The target is a BON domain-containing protein from Burkholderiaceae.

Target sequence: MAGAHAQMAGSDAEPTTAVSGTADKKALKAANRKFQKTVMRSLSQTRGLDASNILVVARGAVVTLAGSVPKAEQVELAVSTARAVSGVSEVRNDLTIRPEGL

Starting antibody Fv, numbered sequentially along each chain: VH: QVQLQQSGPRLVRPSQTLSLTCAISGDSITRIGAEWSWIRQSPSRGLEWLGRTSYQSRWHNDYAVSVKSRITVNPDTSRNQFTLQLNSVTPEDTALYYCARTLKPISSSSTYGTHYWGQGTLVTVSS VL: QSALTQPASVSGSPGQSITISCTGTSSNIGFGFPVNWYQQHPDKAPKVLLYEGSKRASGVSSRFSGSKSGNTASLTISGLQAEDQADYHCSSITIGGTVVFGGGTKLTVL

The predicted pose of the binder on its target:
């Protein structure tokens, strides 16, 4: 969703540009959070993957997976799952392996 | 080579279900990274994406908001094909219907995004 | 409804360069989702020209190039030829995974 975009307010040197820039940044941040939730939902629904300690960070279409999974095979499963989400252009893998109970 | 061959009726009466099939050769419907879509085209609306199915550990479906309440896209792995079902059609659903495959990168070196389109099926919804 | 805005028509003479714009929002093109461009001759299915904004499909001439800035993607055709007369469509993905198309641009070569 394109952010609500304000035009020049007319009272000083930066009113419309500053407001416009703030609204655009706000819309992009909201879009990033929604995309992160979409990726996280996909990870959480994946059989064989314990996503409870995975953190998803999206900067546009580039997704970083951080945190941990309990088994090595789950690293590749998490990465491939994130890559399958529509709109993801790149997955950066920052996952570590932490066996259960650690 | 990948080929998508469409089949199904070309005339459907209002309130009935429009059903089309897209048979895949040269690729597998479970290919990781593949998205199997239905798209239609009409003079009034141009190209309109309707929905897709894709396989990653399980089947994932996504549908356009405009048809979400009426559409189903079903994969059939045994026949290597996928279908469109669009319920409760009206004359506004008259269009040229296409199936298509797109690929997403799976690894850092994978070849991205060869798009294959079926031949198109003109479906008329007429009372 | 077109979520992406394209000019309805553009024209050019053989040998000229033309540019077709495709403007979306921060929820599609501006978010950084890939933009695809398709060429469609009369009575034919669309063919992909460019994917991911600027990558040419197999067999597509280097006269076709793409760029993107902010919410707008652009298709540029240099050295315009009679065979380039066609409809041109852009598409992108939205947040939530749906796909949207532009309304299409008719290119006339005069």
């Amino acid at each position: 969703m394109a952010g609500a975009h304000a035009q020049m307010a007319g009272s000083d040197a930066e009113p419309t540009t500053a407001v416009s820039g703030t609204a655009d940044k706000k819309a992009l941040k909201a879009a990033n959070r929604k995309f992160q939730k979409t990726v996280m939902r996909s990870l959480s629904q994946t059989r064989g993957l314990d996503a409870s300690n995975i953190l998803v960070v999206a900067r546009g279409a580039v997704v970083t997976l951080a945190g941990s999974v309990p088994k090595a095979e789950q690293v590749e499963l998490a990465v491939s799952t994130a890559r399958a989400v529509s709109g993801v252009s790149e997955v950066r893998n920052d996952l570590t392996i932490r066996p259960e109970g650690l | 080579q990948v080929q998508l061959q469409q089949s199904g009726p070309r005339l459907v009466r209002p309130s009935q279900t429009l059903s089309l099939t897209c048979a895949i050769s040269g690729d597998s419907i479970t290919r990781i990274g593949a998205e199997w879509s239905w798209i239609r085209q009409s003079p009034s609306r141009g190209l309109e994406w309707l929905g897709r199915t894709s396989y990653q550990s399980r089947w994932h479906n996504d549908y356009a908001v405009s048809v979400k309440s009426r559409i189903t896209v079903n994969p059939d792995t045994s026949r290597n094909q996928f279908t469109l079902q669009l319920n409760s059609v009206t004359p506004e659903d008259t269009a040229l219907y296409y199936c298509a495959r797109t690929l997403k990168p799976i690894s850092s070196s994978s070849t991205y995004g060869t798009h294959y389109w079926g031949q198109g099926t003109l479906v008329t919804v007429s009372s | 409804q077109s979520a992406l805005t394209q000019p309805a028509s553009v024209s050019g003479s053989p040998g000229q360069s033309i540019t077709i714009s495709c403007t979306g929002t921060s929820s599609n093109i501006g978010f950084g989702f890939p933009v695809n461009w398709y060429q469609q001759h009369p009575d034919k299915a669309p063919k992909v020209l460019l994917y991911e904004g600027s990558k040419r499909a197999s067999g597509v001439s280097s006269r076709f190039s793409g760029s993107k800035s902010g919410n707008t993607a652009s298709l540029t055709i240099s050295g315009l030829q009679a065979e380039d007369q066609a409809d041109y469509h852009c598409s992108s993905i939205t947040i939530g995974g749906t796909v949207v198309f532009g309304g299409g641009t008719k290119l006339t070569v005069l």

Every structure and every effect on binding described here comes from computation, not from experiment.

## Variant 1

VH Gln56His in CDR-H2 comes with VL Phe31Tyr in CDR-L1. The glutamine hydrogen-bonds to target Ser80 and rests against Ala84, while the phenylalanine lies against target Ala31, Asn32, Phe35 and Gly60.

The pair outperforms the starting design in silico and becomes the running best. The histidine keeps the old contacts and adds hydrogen bonding to target Thr81. The tyrosine keeps the ring's packing and bonds to target Asn32 and the Gly60 backbone. Both appear to add polar contacts without sacrificing fit, but neither can be credited alone.

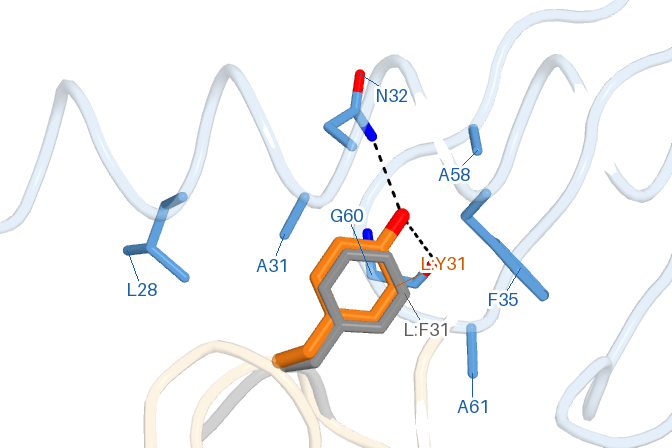
VL Phe31Tyr, with the old side chain in gray, the new one in orange, and target residues including Asn32, Phe35 and Gly60 in blue. Only one of the repeated predictions is pictured each time, with dashes for its possible hydrogen bonds; some don't hold up in repeat predictions, and the text doesn't count them.

## Variant 2

VL Ile93Ser, in CDR-L3, replaces a hydrophobic side chain that sits against the target loop at Ser86 and Gly87.

Predicted affinity rises, and the substitution is kept. The serine hydrogen-bonds to target Ser86 and the Gly87 backbone. Target Ser86 also gains packing from VH Arg52 but loses its bond to VH Glu35. A small hydroxyl group probably suits this polar loop better than a branched hydrocarbon.

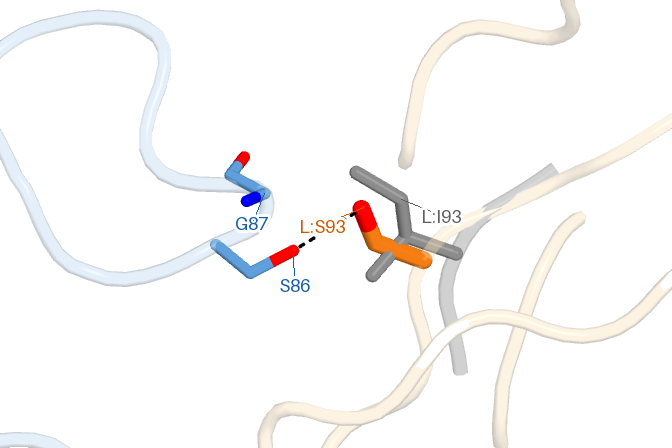
VL Ile93Ser beside target Ser86 and Gly87.

## Variant 3

VL Gly32Tyr and VL Phe33Met alter neighbors in CDR-L1. The glycine only grazes target Ala61, whereas the phenylalanine packs against target Phe35, Ala61 and Gly87.

Predicted affinity falls sharply, so the running best stands. The methionine contacts target Gly60 and Ala61 but misses Phe35 and Gly87, and the tyrosine finds little to touch. The binder shifts, losing hydrogen bonds from VL Ser93 and VL Ile95. Removing the aromatic ring is a plausible cause, though replacing a flexible glycine may also matter.

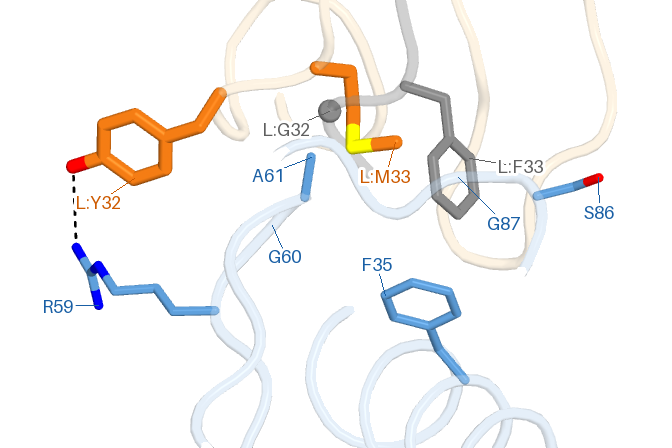
VL Gly32Tyr and VL Phe33Met near target Phe35, Arg59, Gly60 and Ala61.

## Variant 4

VL Phe33Ser removes the same ring from target Phe35, Ala61 and Gly87. Alongside it, VL Thr98Gly changes a CDR-L3 residue that brushes target Ser86.

This variant underperforms the running best in silico by a wide margin and is dropped. Neither new residue holds a steady contact, the binder moves, and VL Tyr31 loses its packing against target Ala31. The result again suggests that VL Phe33 helps seat the binder, although its effect is not isolated.

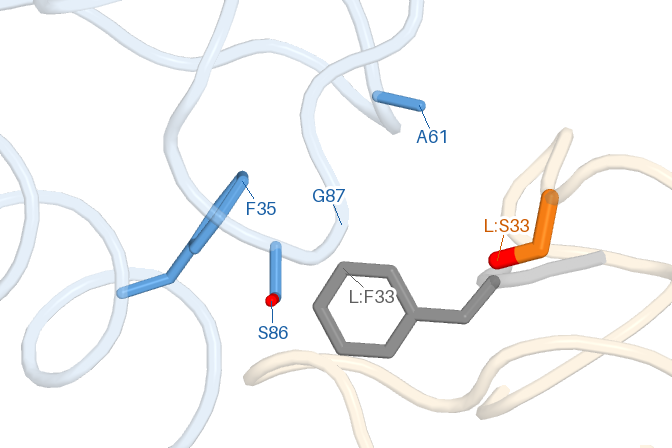
VL Phe33Ser with target Phe35, Ala61, Ser86 and Gly87.

## Variant 5

VH Arg58Leu in CDR-H2 is paired with VH Lys104Val in CDR-H3. The arginine lies against target Gln45 and bonds to its backbone. The lysine bonds to the backbone of target Arg83, Val85 and Val88 and touches Ala84.

The pair is predicted to be harmless but brings no gain, and it is not kept. Both new side chains make only glancing contact. VH Pro105 now packs against target Arg83, and VH Arg52 loses its bond to target Ser86. The lost hydrogen bonds may be worth little overall, perhaps because charged groups must shed water to form them.

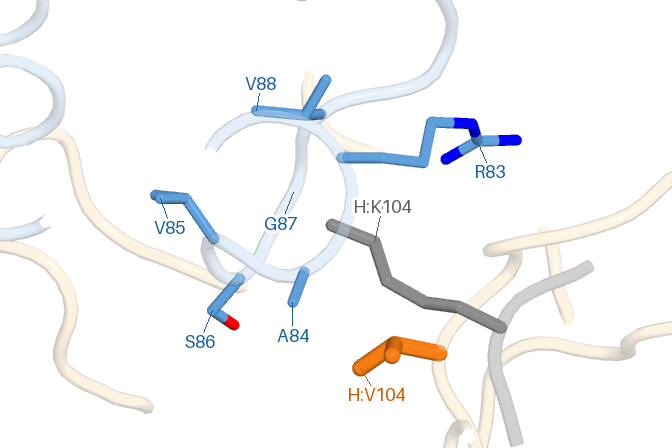
VH Lys104Val beside the target stretch from Arg83 to Val88.

## Variant 6

VL Thr94Met changes a CDR-L3 residue in marginal contact with target Phe35.

The substitution is predicted to be harmful and is discarded. The methionine has no stable partner, the backbone of VL Ile95 loses its hydrogen bond to target Thr38, and VH Arg52 loses packing against target Ser86. The threonine may therefore act indirectly, by supporting the loop's shape.

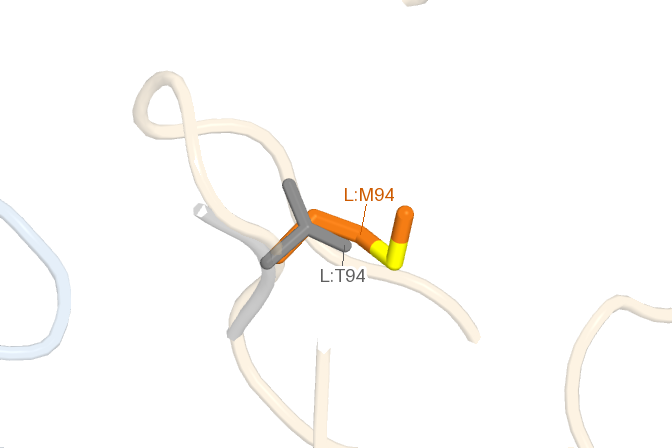
VL Thr94Met, with the old binder laid onto the new pose and no target residue close enough to draw.

## Variant 7

VL Thr98Ala shortens the CDR-L3 threonine that lightly touches target Ser86.

Predicted affinity falls, and the threonine stays. The alanine makes no steady contact and nothing else changes at the interface, so the contacts do not readily explain the loss.

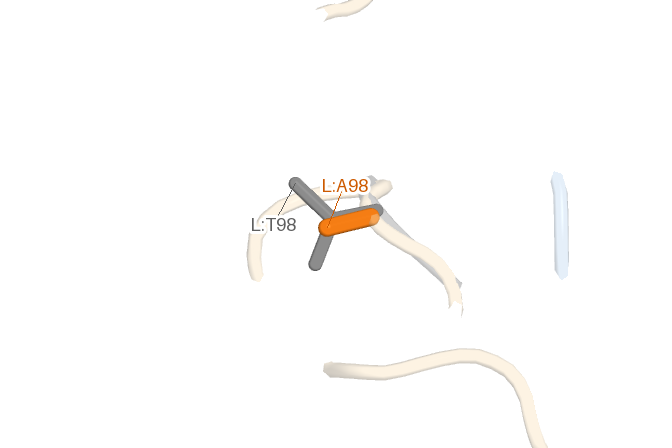
VL Thr98Ala, with the old binder overlaid on the new pose and no target residue within drawing range.

## Variant 8

VH His60Gln in CDR-H2 accompanies VL Val99Thr in CDR-L3. The histidine skims target Ser42, Gln45 and Thr46, and the valine just reaches target Ser86.

Together they are predicted to be helpful, and both enter the running best. The glutamine hydrogen-bonds to target Ser42, while the threonine remains as peripheral as the valine. The new bond is the likeliest explanation, though the substitutions are not tested separately. Elsewhere, VH Lys104 comes close to the like charge of target Arg83, and VH Arg52 loses packing against target Ser86.

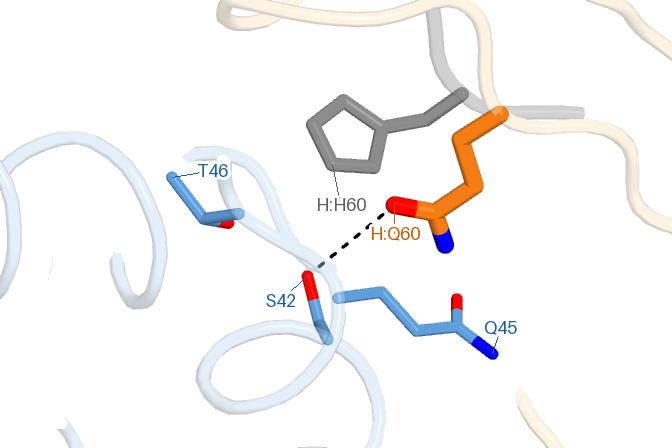
VH His60Gln with target Ser42, Gln45 and Thr46.

## Variant 9

VH Pro105Glu puts an acidic residue in CDR-H3, where the proline makes slight contact with target Arg83.

Predicted affinity is essentially unchanged, and the proline is retained. The glutamate forms no salt bridge or other lasting target contact. VH Lys104 no longer crowds the charge of target Arg83, and VL Tyr31 reaches target Leu28, but these changes bring no net benefit.

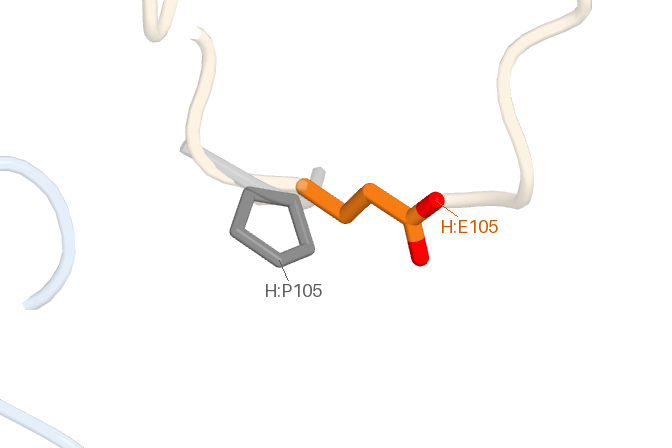
VH Pro105Glu, with the old binder placed on the new pose and no target residue near enough to show.

## Variant 10

VH Lys104Gln is combined with VL Tyr31Ser. The lysine lies against target Arg83 and bonds to the backbone there and at Val85 and Val88. The tyrosine covers target Ala31 and Phe35 and bonds to Asn32 and Gly60.

The combination is predicted to be very harmful and is rejected. No reliable pose emerges, so new contacts cannot be assigned. Since variant 5 tolerates losing the lysine, suspicion falls mainly on the missing tyrosine ring, though the glutamine may contribute.

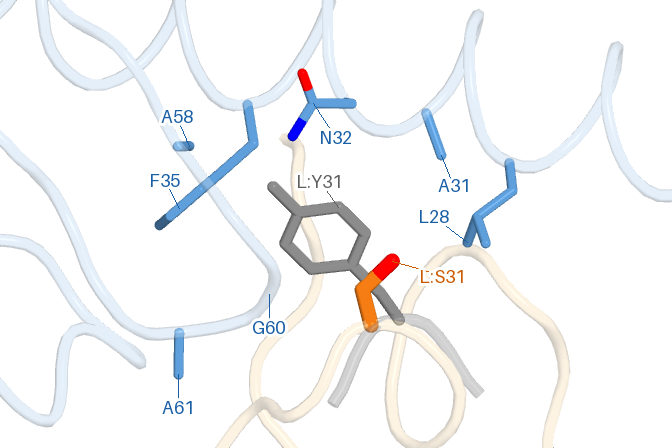
VL Tyr31Ser laid onto the earlier design's pose, near target Ala31, Asn32, Phe35 and Gly60.

## Variant 11

VH Lys104Gln now comes with VL Gly97Met in CDR-L3. The lysine has the backbone bonds just described, and the glycine grazes target Thr38 and Ser86.

The variant underperforms in silico, leaving the running best unchanged. The glutamine bonds to the backbone of target Ala84 instead, and the methionine packs against target Thr38 and Val85. The binder shifts, and VH Glu35 regains its bond to target Ser86. Added bulk at the glycine may force a less favorable seating despite the new contacts, but either substitution could be responsible.

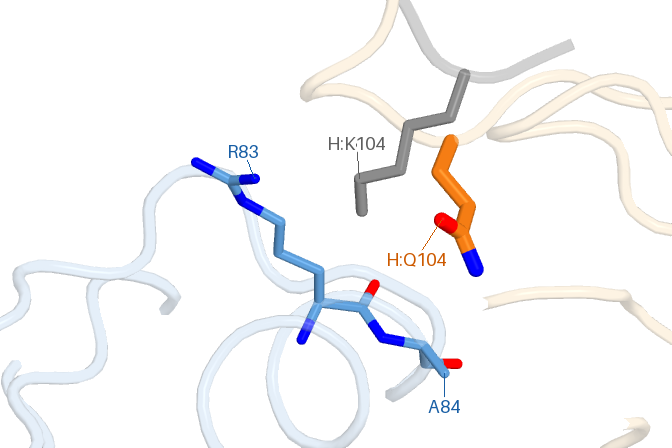
VH Lys104Gln near target Arg83 and Ala84, with the old binder laid onto the new pose.

## Variant 12

VH Arg58Lys is made together with VL Thr99Pro. The arginine rests against target Gln45 and Thr46 and bonds to the Gln45 backbone, while the threonine brushes target Ser86.

Predicted affinity falls steeply, and neither substitution is kept. The binder cannot be placed with confidence. Leucine is tolerated at VH position 58 in variant 5, so the proline is the stronger suspect: it restricts the backbone and removes an amide hydrogen, which could distort CDR-L3.

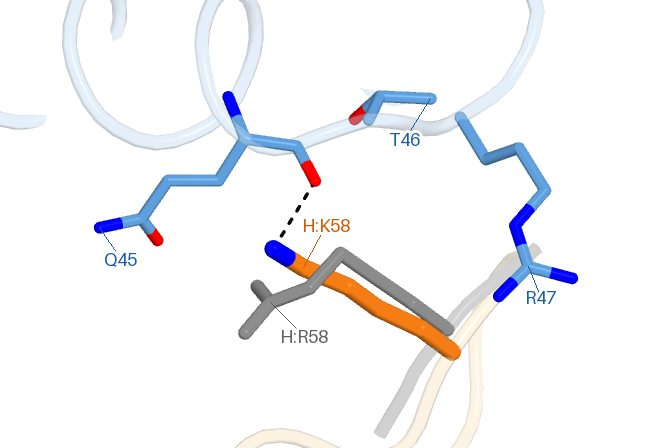
VH Arg58Lys with target Gln45, Thr46 and Arg47.

## Variant 13

VH Arg52Asn in CDR-H2 is paired with VL Tyr31Ala. The arginine has only faint contact with target Ser86 at this stage, while the tyrosine engages target Ala31, Asn32, Phe35 and Gly60.

In silico, the pair greatly underperforms the running best and is set aside. There is no dependable pose to inspect. As in variant 10, this coincides with a small residue replacing VL Tyr31, which points to the ring without proving it responsible.

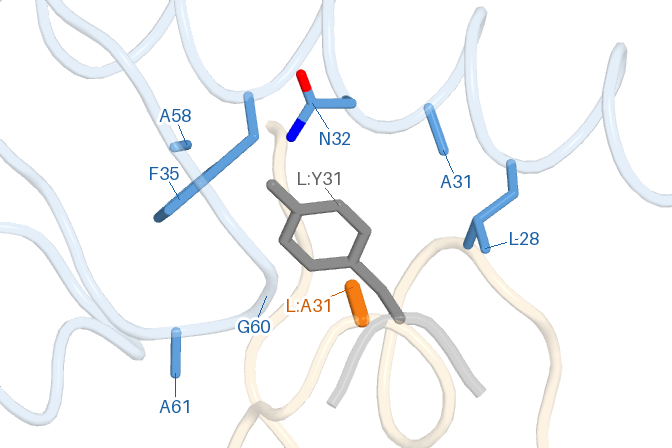
VL Tyr31Ala laid onto the earlier design's pose, beside target Ala31, Asn32, Phe35 and Gly60.

## Variant 14

VL Ile95Leu moves a side-chain branch in CDR-L3. The isoleucine fits against Ala31, Lys34 and Phe35 on a target helix, and its backbone bonds to target Thr38.

Conservative as it looks, the substitution is predicted to be strongly harmful, and the isoleucine stays. In a shifted pose, the leucine contacts target Leu28 and Ala31, giving up Lys34, Phe35 and the Thr38 bond. This site appears to select for shape as well as hydrophobicity.

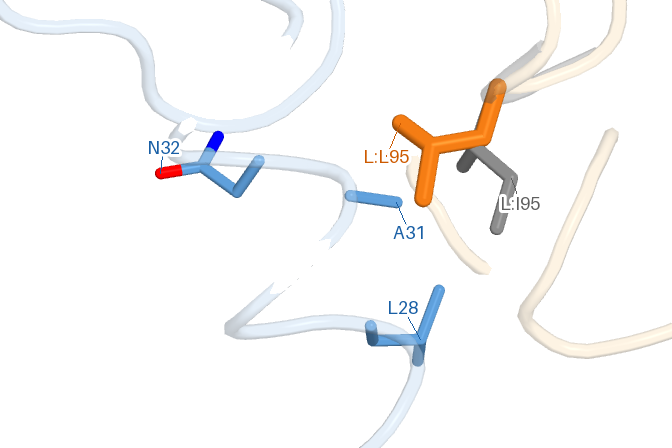
VL Ile95Leu near target Leu28, Ala31 and Asn32, with the old binder overlaid on the new pose.

## Variant 15

VH Ser54Arg lengthens a CDR-H2 residue that has no steady contact with the target.

Predicted affinity rises, making this the running best. The arginine hydrogen-bonds to target Ser42. In addition, VH Gln60 bonds to target Thr46, framework residue VH Asp62 forms a salt bridge with target Arg41, and VH Ile106 packs against target Ser80. VH Lys104 loses its bonds to target Arg83 and Val85. The longer side chain probably spans a gap and helps its neighbors settle against the helix.

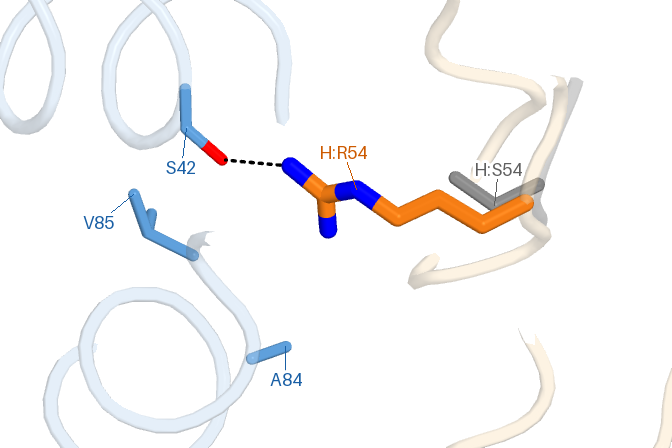
VH Ser54Arg with target Ser42, Ala84 and Val85.

## The overall best and what this target wants

Variant 15 is the overall best and far outperforms the starting design in silico, with a confidently predicted interface. It carries VH Ser54Arg, Gln56His and His60Gln, together with VL Phe31Tyr, Ile93Ser and Val99Thr.

Final sequence: VH: QVQLQQSGPRLVRPSQTLSLTCAISGDSITRIGAEWSWIRQSPSRGLEWLGRTRYHSRWQNDYAVSVKSRITVNPDTSRNQFTLQLNSVTPEDTALYYCARTLKPISSSSTYGTHYWGQGTLVTVSS VL: QSALTQPASVSGSPGQSITISCTGTSSNIGYGFPVNWYQQHPDKAPKVLLYEGSKRASGVSSRFSGSKSGNTASLTISGLQAEDQADYHCSSSTIGGTTVFGGGTKLTVL

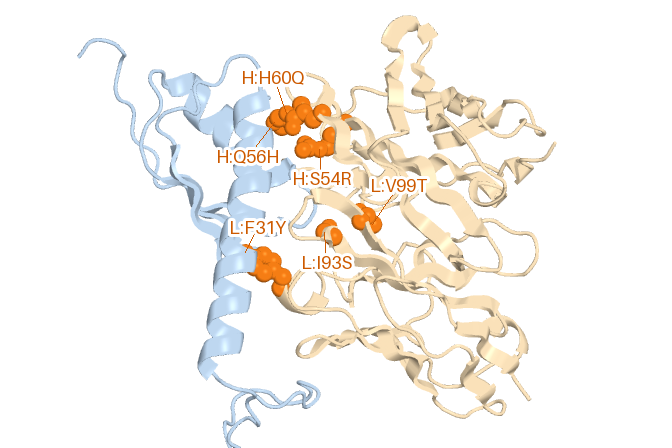
The whole final complex, with the target in pale blue, the binder in pale orange and side chains that differ from the start as orange spheres.

The predictions favor a closely fitted hydrophobic patch around target Phe35, made of aromatic rings at VL Tyr31 and VL Phe33 and, specifically, isoleucine at VL position 95. Beyond that patch, they favor polar side chains sized to reach a partner. VL Ser93 meets target Ser86 and Gly87, VH His56 meets target Ser80 and Thr81, and VH Arg54 and VH Gln60 converge on target Ser42. VH Arg58 and VH Lys104 seem less essential than their hydrogen bonds suggest.

The predictions disfavor leucine at VL position 95, methionine at VL position 94 and alanine at VL position 98. On the weaker evidence of paired substitutions, they also argue against removing either CDR-L1 ring, enlarging VL Gly32 or VL Gly97, and placing proline at VL position 99. In CDR-L3 especially, a residue that hardly touches the target is not necessarily free to change.